Client: The target is the IMS import disulfide relay-system CHCH-CHCH-like Cx9C domain-containing protein from Saccharomycetales: MDQTKPGFLDQFLLEDISRHCPHQFLSFHQCMTLPQPDPNQCFQQQVDLTKCIKTSVPSFAKIQNECFGKMQAYEACLKMNKSNTKSCSHELQNLRNCAFGTIDK

The starting nanobody, numbered sequentially along its chain, is: DVQLVESGGGLVQAGGSLRLSCAASGFTYGDIIMYWGRQAPGKGREWVSGIILVTGATAYASSVKGRFTISRDNAKNTLYLQMNNLKPEDTALYYCARTQYDFDFGPFTGIIHWGQGTQVTVSS

Consultant: None of these binders has been made or assayed, so every structure and binding effect is a prediction.

Client: The first candidate combines G30Y and T55P. The binder's G30, in CDR1, makes a backbone hydrogen bond to target Q11, and its T55, in CDR2, rests against target R19. What happens?

Consultant: The pair is predicted to diminish binding, so the start remains our baseline, the best design so far. No reliable pose emerges. Tyrosine may crowd the site, or proline may distort CDR2, but the effects cannot be separated.

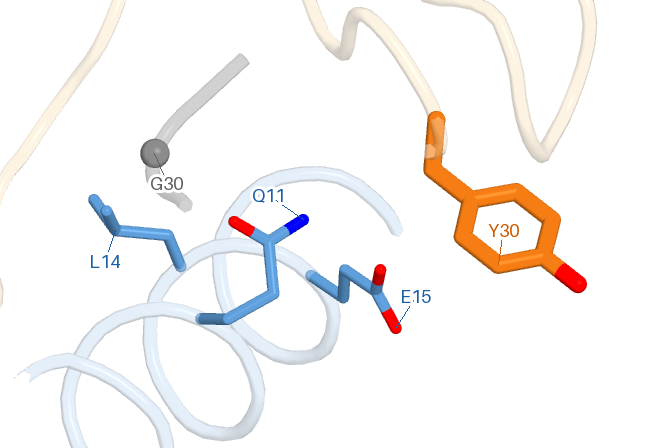
G30Y laid onto the earlier design's pose near target Q11, L14 and E15, with the old residue gray, the new one orange and the target's residues blue. Each close-up shows one of several predicted models, with close polar atoms joined by dashes; a bond that most other predictions lack is treated as absent in the text.

Client: What about Y29F? This CDR1 tyrosine touches target G7, F8 and Q11.

Consultant: The predicted effect is negative, again without a dependable pose. Phenylalanine lacks only the hydroxyl, which suggests that this group matters, though the contacts do not show how.

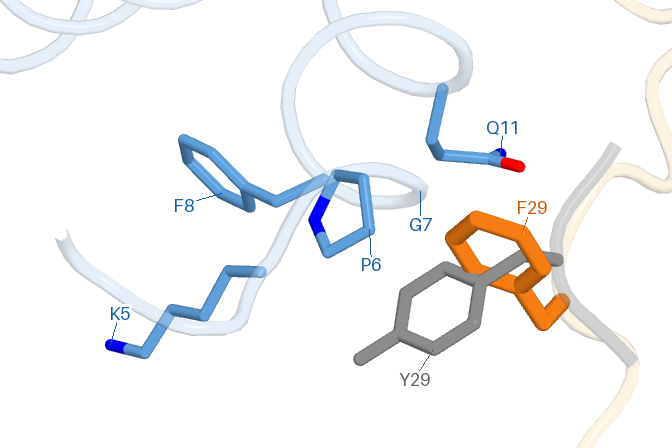
Y29F beside target G7, F8 and Q11.

Client: In CDR3, P107 only grazes target Q46. How does P107I fare?

Consultant: It is predicted to boost binding and becomes the baseline. I107 settles against target L78 and T85, while binder F105 gains target A99 and binder I33 loses target L26. The branched hydrocarbon probably covers a helical surface that proline misses, and removing proline may also let the loop adjust.

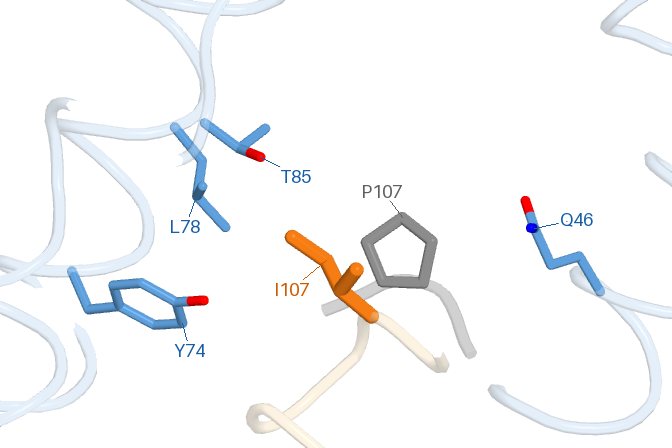
P107I with target Q46, Y74, L78 and T85.

Client: With I107 carried forward, what does Q100I do? That CDR3 glutamine has no consistent partner on the target.

Consultant: The predicted effect is positive, and I100 joins the baseline. It has no consistent partner in this candidate either. Elsewhere, binder G106 gains a backbone hydrogen bond to target Q46, and binder F108 loses target F25. The benefit may be indirect, with a beta-branched residue favoring a useful loop shape.

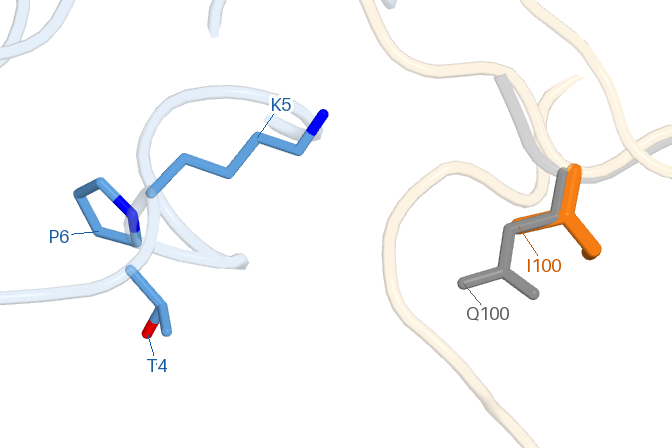
Q100I with target T4, K5 and P6.

Client: Suppose the binder's T55, which leans on target R19, is replaced alone, as T55Y?

Consultant: That is predicted to diminish binding greatly. The tyrosine loses R19 and merely brushes target S18, and binder D31 loses a backbone hydrogen bond to target Q11. The ring is probably too bulky for the place threonine occupies, so the baseline keeps T55.

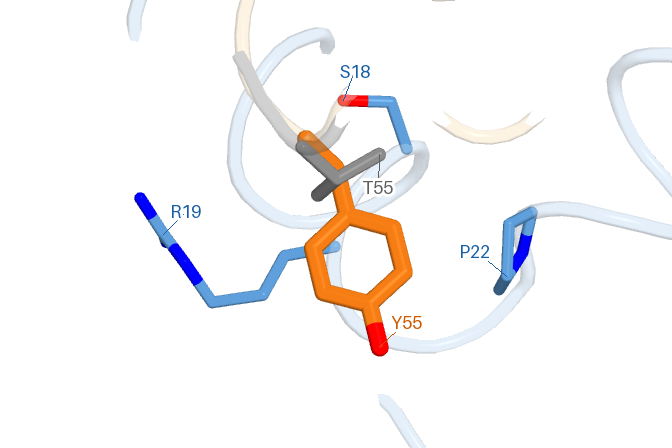
T55Y near target S18, R19 and P22.

Client: D104 in CDR3 contacts target L92 and makes a backbone hydrogen bond to target Y74. What comes of D104N?

Consultant: The predicted effect is about neutral, and the baseline stands. Asparagine preserves both interactions. It has nearly the shape of aspartate without the charge, so the charge seems dispensable in this setting.

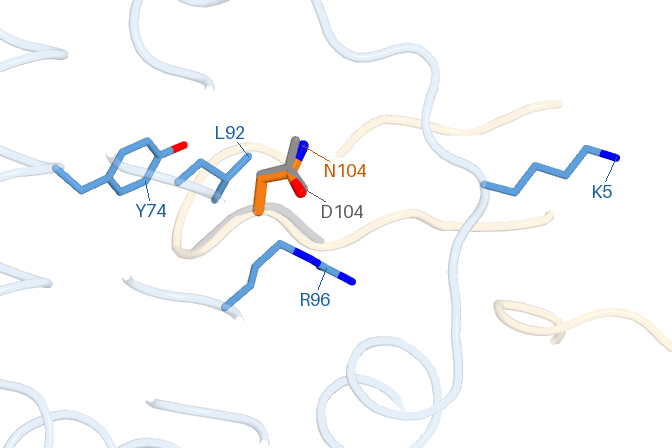
D104N with target Y74, L92 and R96.

Client: Also in CDR3, D102 sits close to the target's D10, another negative residue. How about D102E?

Consultant: Predicted binding is essentially unchanged, so D102 stays. Glutamate makes only glancing contact with target T4, P6, D10 and L14, while binder F105 picks up target L92. The longer side chain can move its charge but still carries it near D10, which may be why little changes.

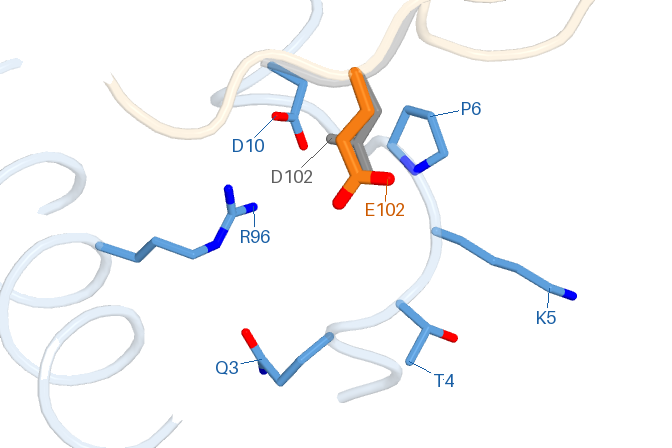
D102E near target T4, P6 and D10.

Client: And D102E together with G110P? The binder's D102 is still near target D10, and G110 in CDR3 has no lasting contact.

Consultant: The predicted effect is again roughly neutral, and neither replacement is kept. E102 skims target Q3, T4, P6 and D10, and P110 meets target M32. Binder F105 and F108 gain target L92 and F25, respectively, but binder I32 loses target E15 and binder G106 loses its bond to target Q46. The gains and losses may simply cancel.

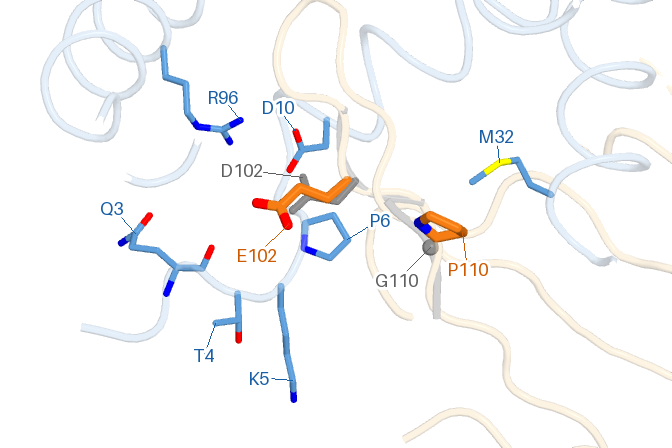
D102E and G110P with target Q3, T4, P6, D10 and M32.

Client: F105 in CDR3 lies among target L13, F60, I63, Y74, L95 and A99. What does F105M do?

Consultant: The predicted effect is strongly negative. Of those partners, methionine retains only L95, and binder G106 loses its bond to target Q46. Methionine is hydrophobic too, but its slim, flexible chain apparently cannot fill this pocket between helices as a broad ring does.

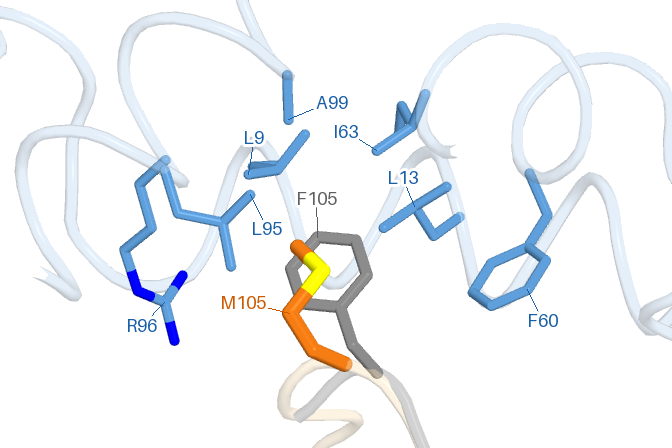
F105M with target L13, F60, I63, L95 and A99.

Client: What if that same phenylalanine, in the same pocket, undergoes F105V?

Consultant: This is predicted to diminish binding sharply, so F105 remains. Valine has no stable hold on the target, and the interface rearranges. Binder T99 takes over from Y101 in hydrogen bonding to target H29, and binder F103 trades target I17 and I53 for D10. Both replacements suggest that a large ring at 105 anchors CDR3.

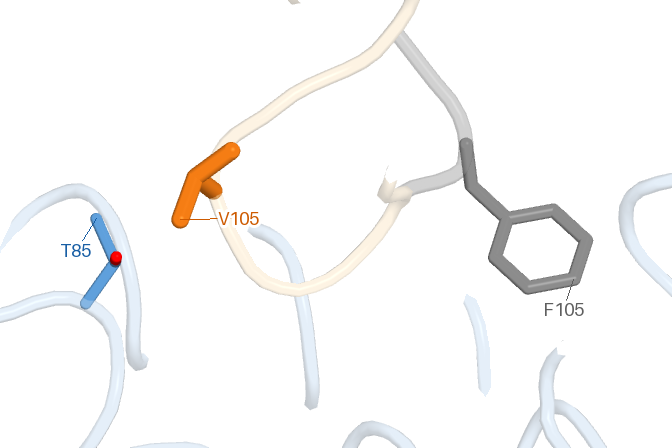
F105V with target T85, the old binder laid onto the new pose.

Client: I33 in CDR1 touches target F25 and H29. What is the result of I33L?

Consultant: It is predicted to diminish binding and is set aside. Leucine keeps both partners, and binder F108 regains target F25. However, the binder's framework residue W47 loses its packing against target H29 and T33, and binder G106 loses its bond to target Q46. Moving the branch point may shift how the binder sits along this helix, even with side-chain size unchanged.

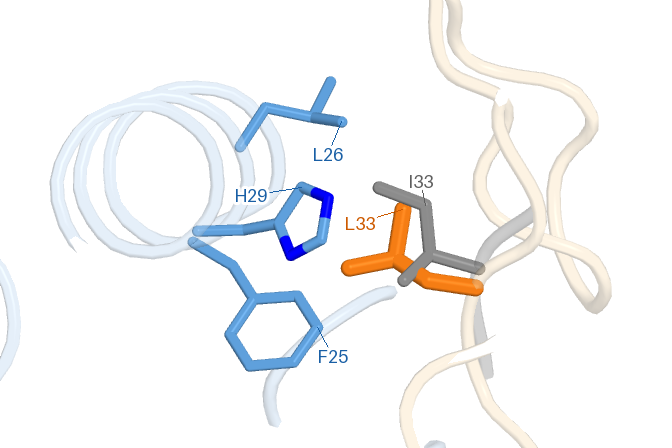
I33L beside target F25, L26 and H29.

Client: Another candidate pairs V54I with D102A. In the baseline, V54 of CDR2 touches target R19, and D102 lies near the like charge of target D10. How does it compare?

Consultant: The pair is predicted to boost binding, and both enter the baseline. I54 spans target E15, S18 and R19, and A102 meets target P6. Binder F103 gains a backbone hydrogen bond to target D10, while F105 and F108 add target L92 and F25. In exchange, binder D31 loses its bond to target Q11, and binder I32 loses target E15.

Isoleucine plausibly covers more of the helix, while alanine may remove repulsion and let CDR3 approach D10. Neither replacement appears alone, so the credit belongs to the pair.

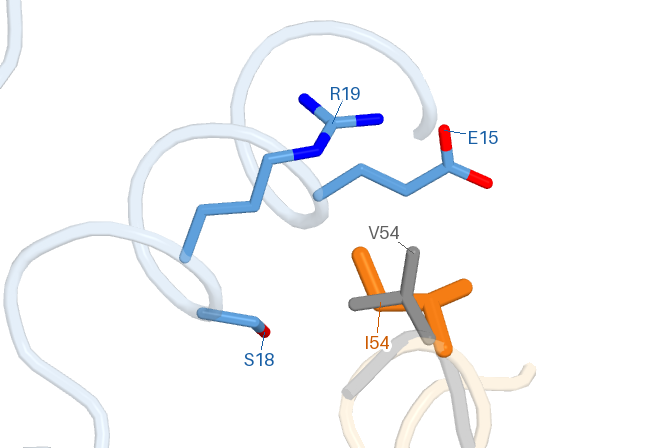
V54I beside target E15, S18 and R19.

Client: In this baseline, binder Y29 lies against target P6, G7, F8 and Q11. What follows from Y29S?

Consultant: The predicted effect is negative. Serine only just reaches G7 and Q11. Binder A102 also loses target P6, F103 its bond to target D10, and F105 its contact with target L92. The ring may steady the target's N-terminal loop in a position that also suits CDR3.

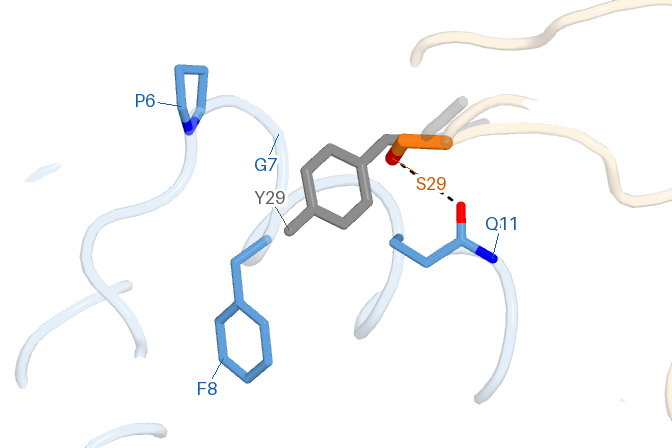
Y29S with target P6, G7, F8 and Q11.

Client: And Y29W, starting from those same tyrosine contacts?

Consultant: Tryptophan is predicted to diminish binding. It holds target P6 and Q11 but gives up G7 and F8, although binder I33 regains target L26. Its larger ring system probably matches this surface less closely.

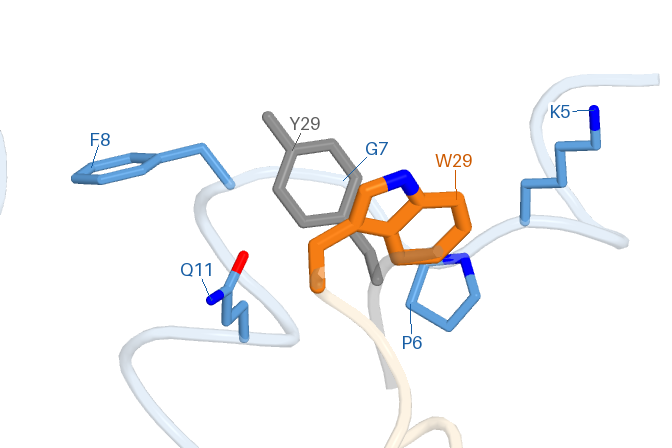
Y29W with target K5, P6, G7, F8 and Q11.

Client: How does Y29L do against that stretch of the target?

Consultant: Its predicted effect is negative, and the baseline keeps Y29. Leucine contacts target G7 and Q11 but misses P6 and F8, while binder I33 again picks up target L26. Taken with the phenylalanine, serine and tryptophan candidates, this suggests that the site prefers tyrosine's particular combination of a flat ring and a polar tip.

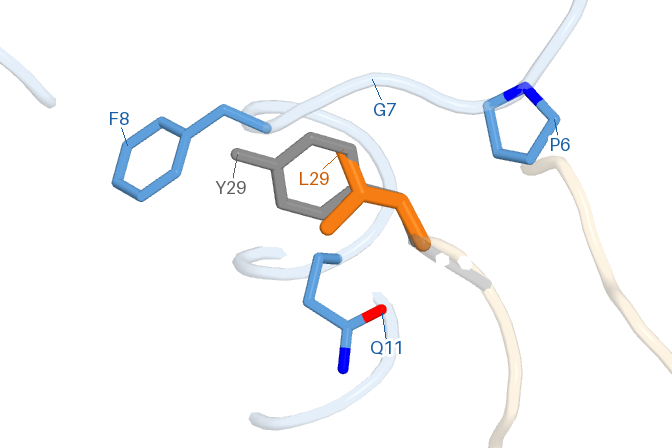
Y29L with target P6, G7, F8 and Q11.

Client: What about G30S with I54G? Binder G30 has its backbone hydrogen bond to target Q11, and binder I54 covers target E15, S18 and R19.

Consultant: Together they are predicted to diminish binding severely. S30 scarcely meets Q11, and G54 has no persistent contact. Binder Y29 loses target P6 and G7, and binder A102 loses P6 as well. Glycine removes the side chain that covers the helix, and serine may disturb the CDR1 backbone, but their shares of the loss are unknown.

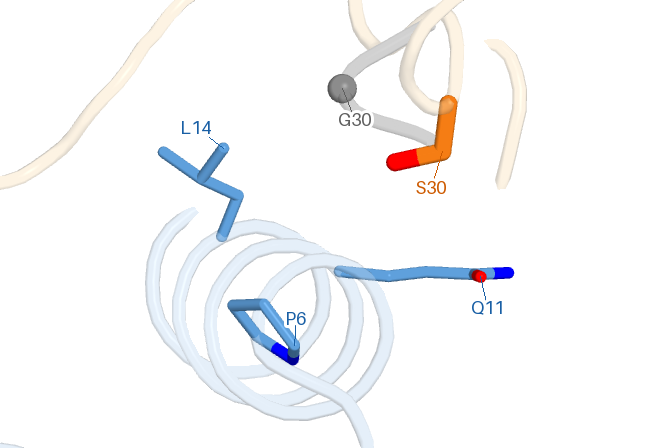
G30S near target P6, Q11 and L14.

Client: Which candidate is best overall?

Consultant: The one carrying V54I, Q100I, D102A and P107I, whose predicted effect relative to the start is strongly positive. Its interface is modelled with confidence, and in it binder I100 also touches target P6. Its sequence is: DVQLVESGGGLVQAGGSLRLSCAASGFTYGDIIMYWGRQAPGKGREWVSGIILITGATAYASSVKGRFTISRDNAKNTLYLQMNNLKPEDTALYYCARTIYAFDFGIFTGIIHWGQGTQVTVSS

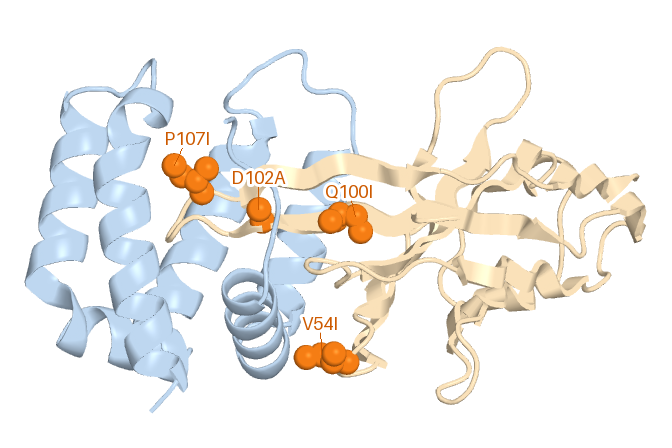
The whole final complex, with the target pale blue, the binder pale orange and the side chains that differ from the start as orange spheres.

Client: So what does this target want from a binder?

Consultant: The predictions favor a hydrophobic CDR3 set against the target's helices. That means phenylalanine at 105, in the pocket around target L13, F60, I63 and L95, and isoleucine at 107, against target L78 and T85. Binder F103 and F108 cover neighboring nonpolar surface, and binder Y101 and W47 hydrogen bond to target H29, though no candidate varies those four. Isoleucine is also favored at 100, as is the pairing of isoleucine at 54 with a small, uncharged alanine at 102, near target D10. In CDR1 the preferences are tyrosine at 29 and isoleucine over leucine at 33, while 104 in CDR3 accepts either aspartate or asparagine.

The predictions argue against smaller, nonaromatic side chains at 105 and a bulky ring in place of threonine at 55. Keeping glycine at 30 looks prudent, although its replacements appear only in pairs. Even conservative replacements deserve caution at 29 and 33, where close chemical relatives are predicted to diminish binding.